# Editing a nanobody against a histidine phosphatase family protein

The target is a histidine phosphatase family protein from Candidatus Uhrbacteria, possibly a single domain of it. The site combines strands and loops near both ends of the chain with an internal loop and the edge of a helix.

Target sequence: MNYNFTDSVLLVIRHGEFDKFGRMTEDSFKQALSFGQTHLSNITLAGVVISEKIRTLITAATICRGGGAQTDSGFCSLHDSGSDDIAQIKTELIKICLQIIDKNKKGVGGNLLMVTHLPILIAINKEAGGNSALVFPPLSGLMINLDPLSGKFTIIERMC

Starting nanobody: EVQLVESGGGLVEAGGSLRLSCVASGLTRPIYAMAWFRQVPGQEREFVSHINMVSGSTYYADSVKGRFTISRDNAKNAMYLQMNELKPDDTAVYYCAANQGLRNNRFEPDGYDFWGQGTQVTVSS

Every structure and binding outcome here comes from prediction, and none has been measured. Numbering is sequential along each chain and follows no antibody scheme. Each round edits the best binder so far, called the reference, and edits carry forward only where stated.

## Round 1: S57->A

Binder S57, in CDR2, only grazes target D7. With alanine there, predicted binding is much weaker, and no reliable pose emerges. So light a contact does not explain the loss, though the hydroxyl may help organize CDR2.

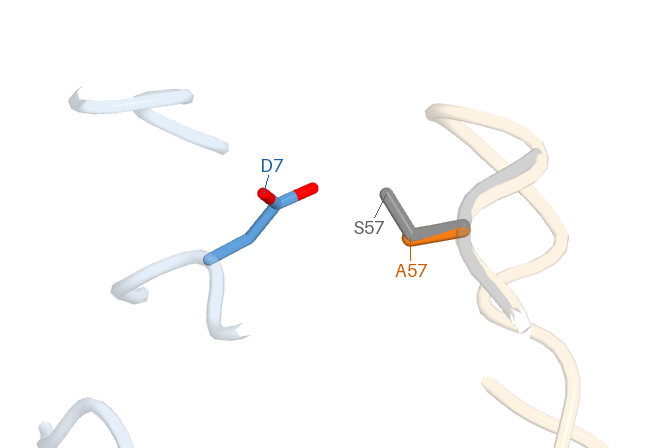
Binder S57->A laid onto the reference pose near target D7, with the old side chain gray, the new one orange and the target blue. Throughout, dashed lines are the polar contacts of just the one model drawn; the text goes by what most predictions agree on, which may be fewer bonds.

## Round 2: L102->S

Binder L102, in CDR3, rests against target V9, I43, N111 and M143. The calculation strongly disfavors serine and cannot place the variant with confidence. A small polar side chain probably leaves this largely hydrophobic patch uncovered.

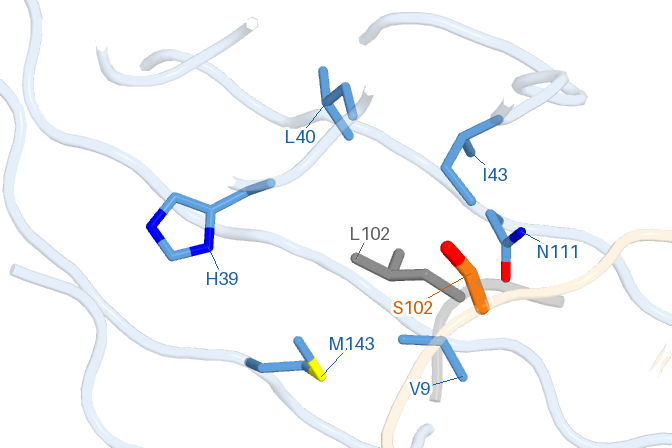
Binder L102->S laid onto the reference pose among target V9, I43, N111 and M143.

## Round 3: Y59->M

Binder Y59, in CDR2, lies against target F5 and hydrogen bonds to the backbone of F5 and T6. The methionine variant is expected to be a much weaker binder, and its pose is uncertain. Methionine has neither the flat ring nor the hydroxyl, so both interactions likely suffer.

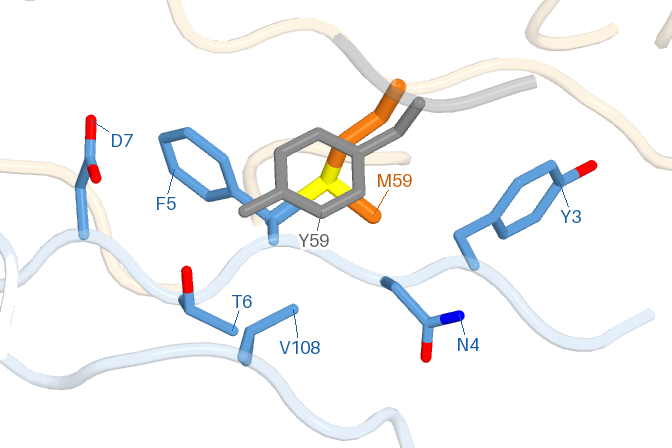
Binder Y59->M beside target N4, F5, T6 and D7.

## Round 4: R29->T, Y32->Q and S55->A

In the binder's CDR1, R29 forms a salt bridge with target E157, while Y32 contacts target V9, N145 and I156 and hydrogen bonds to N145. In CDR2, S55 hydrogen bonds to target D7.

Predicted binding is far weaker, with no dependable pose. A charge, an aromatic ring and a serine hydroxyl disappear together, so no single edit can be blamed.

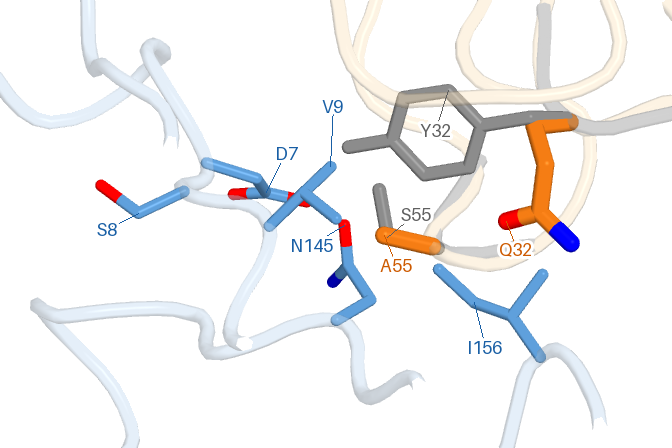
Binder Y32->Q and S55->A laid onto the reference pose near target D7, V9, N145 and I156.

## Round 5: P30->A

Binder P30, in CDR1, sits against target E157. Alanine is heavily disfavored by the calculation, and its contacts cannot be assigned. Proline restricts the backbone, so it may shape the loop that presents binder R29 and Y32.

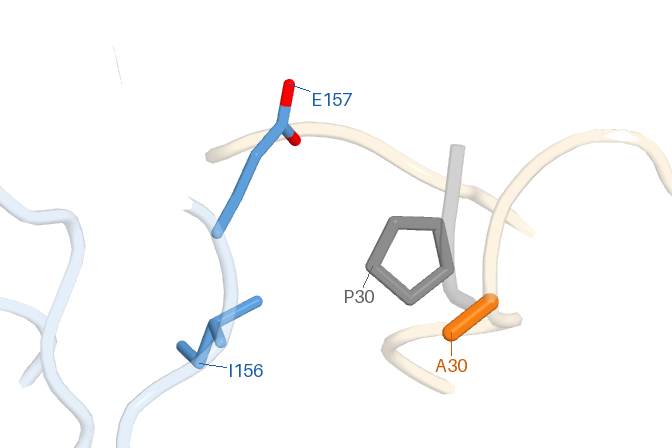
Binder P30->A next to target I156 and E157.

## Round 6: Y32->S

Binder Y32 spans target V9, N145 and I156, with a hydrogen bond to N145. Serine makes predicted binding much weaker and leaves the pose unresolved. It keeps a hydroxyl, but is probably too short to put it in the same place or cover the hydrophobic residues.

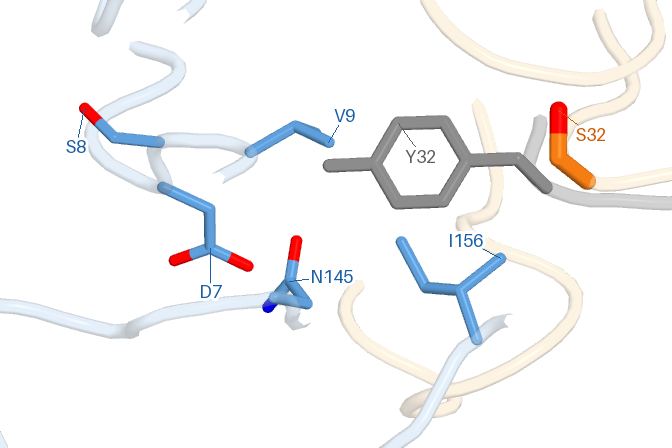
Binder Y32->S facing target V9, N145 and I156.

## Round 7: Y32->S, S55->Q and F107->Q

Binder Y32 covers the patch around target N145, binder S55 hydrogen bonds to target D7, and F107 in CDR3 leans on target V108. This combination is expected to be a far weaker binder, and no trustworthy complex emerges. Y32->S alone already causes a large loss, so this says little about either glutamine.

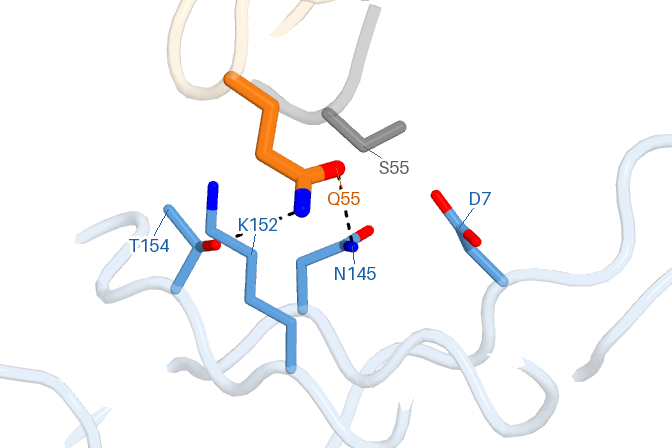
Binder S55->Q near target D7, N145, K152 and T154.

## Round 8: R29->N

Binder R29 pairs its positive charge with target E157. The calculation strongly disfavors asparagine and gives no clear placement. A short, neutral amide cannot form a salt bridge, which suggests that charge, reach or both matter here.

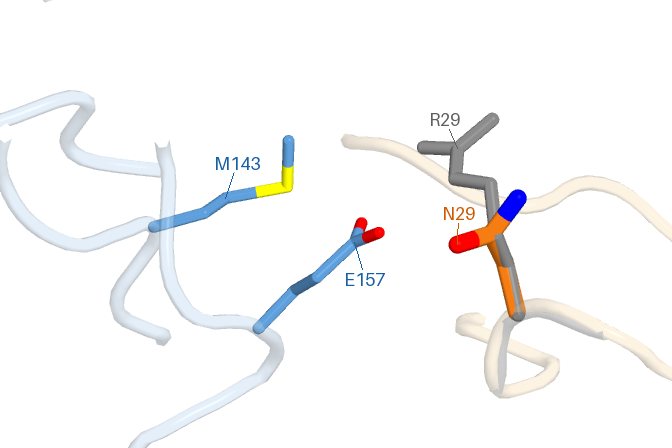
Binder R29->N laid onto the reference pose near target M143 and E157.

## Round 9: P30->F

The compact ring of binder P30 touches target E157. With phenylalanine, predicted binding is much weaker and the pose is unreliable. Both a small and a large replacement lose ground, consistent with a need for proline's backbone constraint.

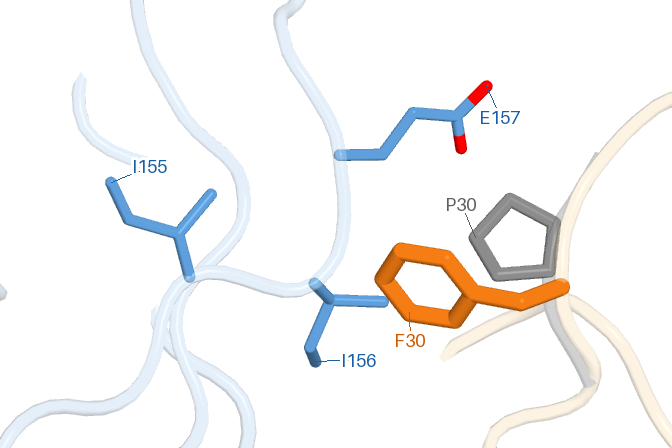
Binder P30->F laid onto the reference pose beside target I155, I156 and E157.

## Round 10: R106->K

Binder R106, in CDR3, hydrogen bonds to the backbone of target D7. The lysine variant is expected to be a much weaker binder, with no settled pose. Since the charge is retained, arginine's longer reach and planar array of hydrogen bond donors are the likely difference.

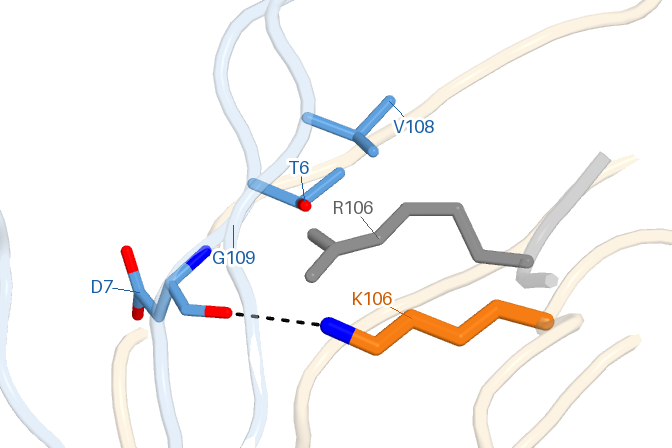
Binder R106->K near target T6, D7, V108 and G109.

## Round 11: V54->G

Binder V54, in CDR2, rests on target T154. Glycine is strongly disfavored by the calculation, which finds no convincing arrangement. Removing the side chain probably costs packing against the strand and may also loosen CDR2.

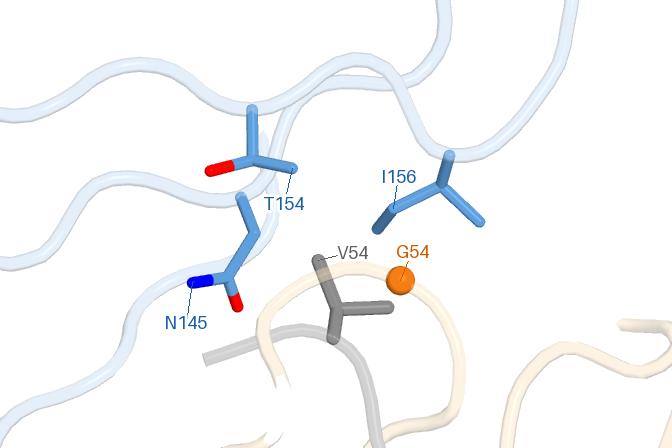
Binder V54->G opposite target N145, T154 and I156.

## Round 12: R103->L

Binder R103, in CDR3, only brushes target I43 and N111. Predicted binding is stronger with leucine, and this variant becomes the reference. L103 makes just a glancing contact with target N111, so the contacts do not explain the gain. Possibly it helps to remove an unpaired charge beside a hydrophobic patch.

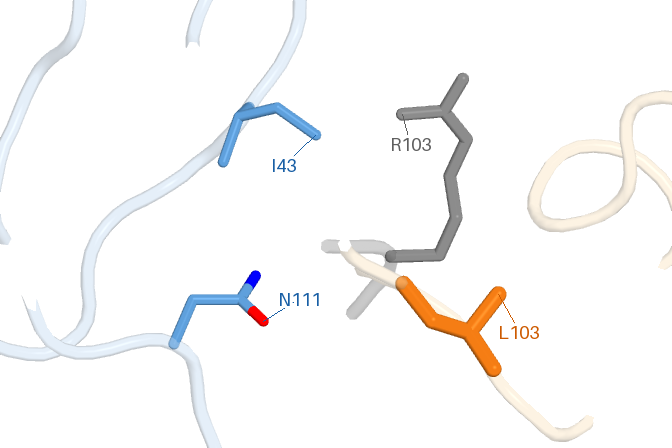
Binder R103->L beside target I43 and N111.

## Round 13: L102->M

Binder L102 still sits against target V9, I43, N111 and M143. Methionine is favored by the calculation and joins L103 in the reference. It keeps those contacts and also reaches target L11. Its longer, flexible side chain probably extends further into the patch while supplying the hydrophobic bulk that serine lacks.

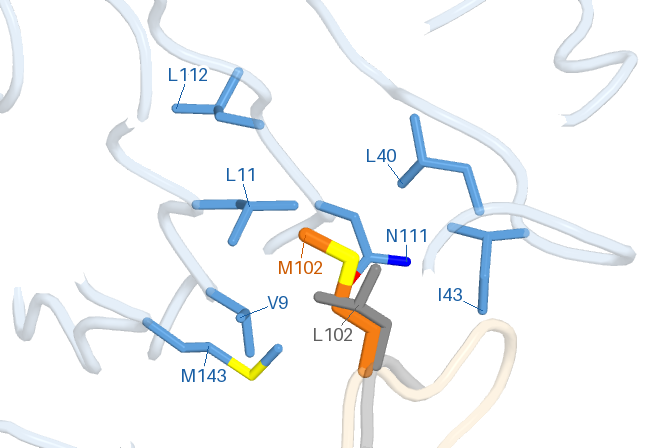
Binder L102->M among target V9, L11, I43, N111 and M143.

## Round 14: Y32->W, S55->H and M102->W

Binder Y32 and S55 hydrogen bond to target N145 and D7, respectively, while binder M102 occupies the patch around target V9, L11 and I43. Predicted binding is far weaker, and the complex is poorly defined. Each edit adds bulk, so crowding is plausible, but their effects cannot be separated.

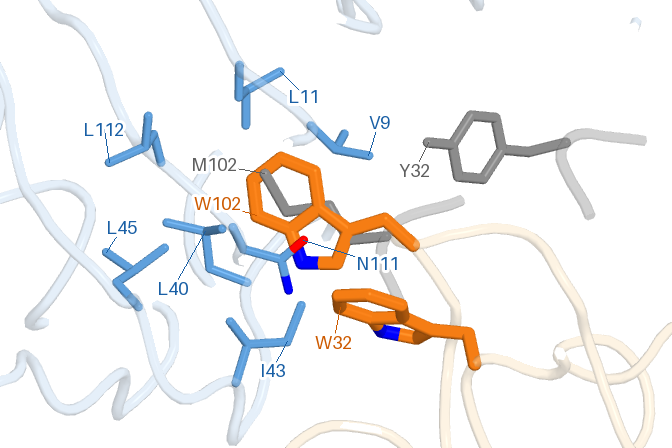
Binder M102->W and Y32->W with target V9, L11, I43 and N111.

## Round 15: P30->R, Y32->F and V54->A

In this reference, binder P30 only skims target I156 and E157. Binder Y32 retains its packing and its hydrogen bond to target N145, and binder V54 contacts target T154 and I156.

The variant is expected to be a much weaker binder and cannot be reliably positioned. Losing proline could be enough, given the earlier rounds, so this does not establish the value of the tyrosine hydroxyl.

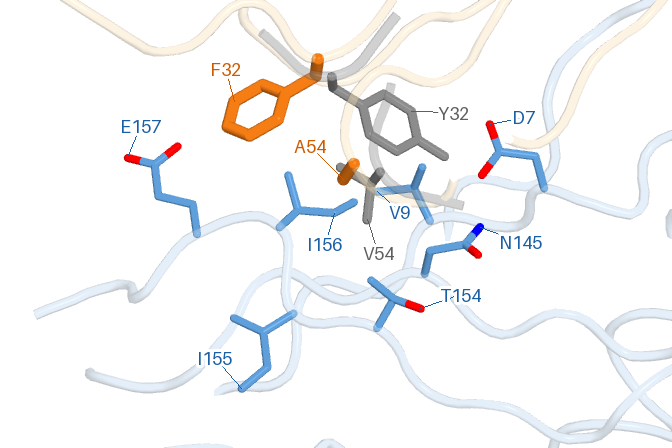
Binder Y32->F and V54->A near target V9, N145, T154 and I156.

## Round 16: Y32->L

Binder Y32 bridges target V9 and I156 while contacting and hydrogen bonding to N145. With leucine, predicted binding is weaker. Of those partners, L32 keeps only I156, although binder N104 gains packing against target T44. Leucine apparently replaces some of the ring's hydrophobic surface, but not its reach or polar tip.

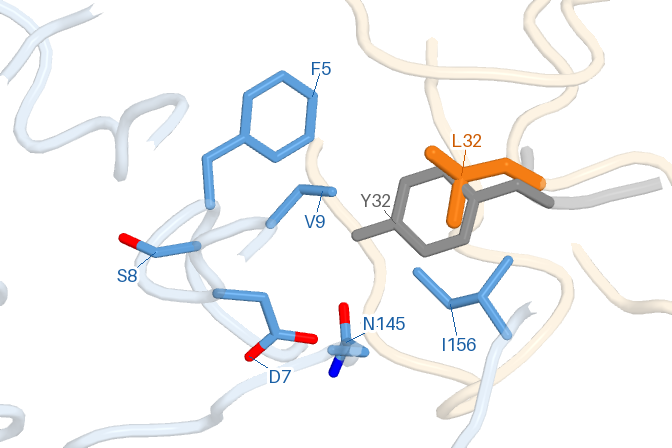
Binder Y32->L facing target V9, N145 and I156.

## Round 17: Y32->I

The edit again replaces binder Y32, the partner of target V9, N145 and I156. Isoleucine is strongly disfavored by the calculation.

As with leucine, only the target I156 contact survives, and binder N104 picks up target T44. This time, binder Y59 also loses its packing against target N4, and binder R106 loses its hydrogen bond to the target D7 backbone. Isoleucine branches closer to the backbone, which may disturb how the nanobody sits and account for the larger penalty.

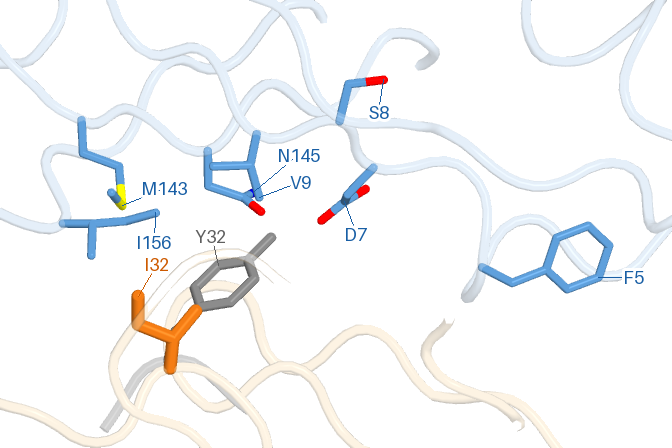
Binder Y32->I with target D7, V9, N145 and I156.

## Round 18: N99->H, M102->L and F107->G

All three edits lie in the binder's CDR3. N99 has no persistent target contact, M102 touches target V9, L11, I43, N111 and M143, and F107 lies against target F5 and V108. The variant is expected to be a stronger binder and becomes the reference.

The pose shifts. Binder H99 still has no lasting partner, L102 gives up target L11, and G107 only grazes target F5. Binder L103 now settles against target S8, V9 and G110, while binder N104 loses its packing against target I43 and its hydrogen bonds to the backbone of target N42 and T44.

Removing the phenylalanine ring may let CDR3 reseat and bring L103 into play, but no edit is isolated. In particular, this does not show that leucine beats methionine at binder position 102.

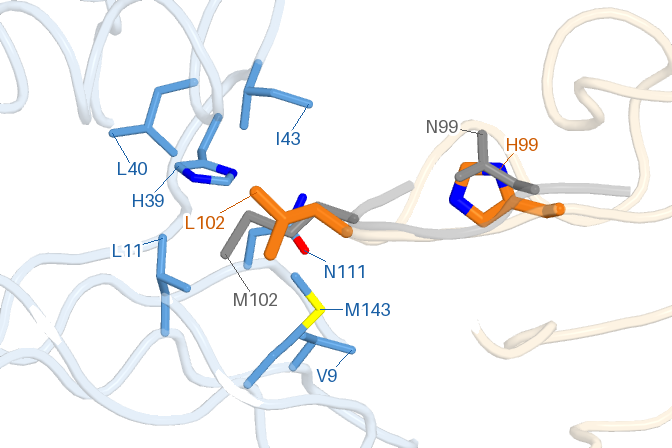
Binder M102->L and N99->H with target V9, L11, I43, N111 and M143.

## The resulting design and what this target wants

The best design is the round 18 variant, which differs from the start by N99->H, R103->L and F107->G. Its predicted binding is much stronger than the starting nanobody's, and its interface is modelled with confidence.

Final nanobody: EVQLVESGGGLVEAGGSLRLSCVASGLTRPIYAMAWFRQVPGQEREFVSHINMVSGSTYYADSVKGRFTISRDNAKNAMYLQMNELKPDDTAVYYCAAHQGLLNNRGEPDGYDFWGQGTQVTVSS

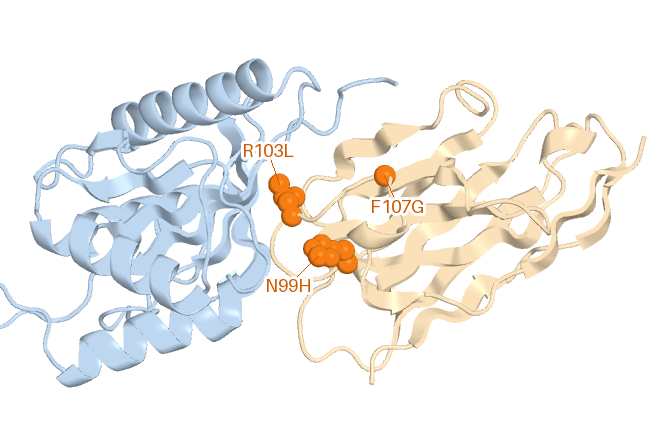
The whole final complex, with the target pale blue, the binder pale orange and side chains that differ from the start as orange spheres.

The predictions favor hydrophobic coverage around target V9. Binder position 102 suits leucine or methionine against target V9, I43 and M143. Leucine is preferred to arginine at binder position 103, where it ends up against target S8, V9, G110 and N111. At binder position 32, tyrosine is favored over every single replacement tried, probably because it combines broad packing with a hydrogen bond to target N145.

Along the target's C-terminal strand, the calculation favors keeping binder R29 for its salt bridge to target E157, with a rigid P30 beside it and a hydrophobic V54 against target T154 and I156.

The target's N-terminal loop appears to want precisely placed hydrogen bonds. In the final model, binder N52, S55 and Y59 bond to target D7, binder R106 bonds to the loop's backbone, and binder H50, Y59 and R106 gather around target F5. Single edits support keeping binder Y59, R106 and nearby S57, while the case for H50, N52 and S55 rests mainly on modelled contacts.

The predictions argue against shrinking the packing residues at binder positions 32, 54 and 102 to serine or glycine, replacing P30, or adding several bulky rings at once. Even mild edits such as S57->A and R106->K are strongly disfavored. The room for predicted improvement seen here lies in CDR3, with the CDR1 and CDR2 residues kept in place.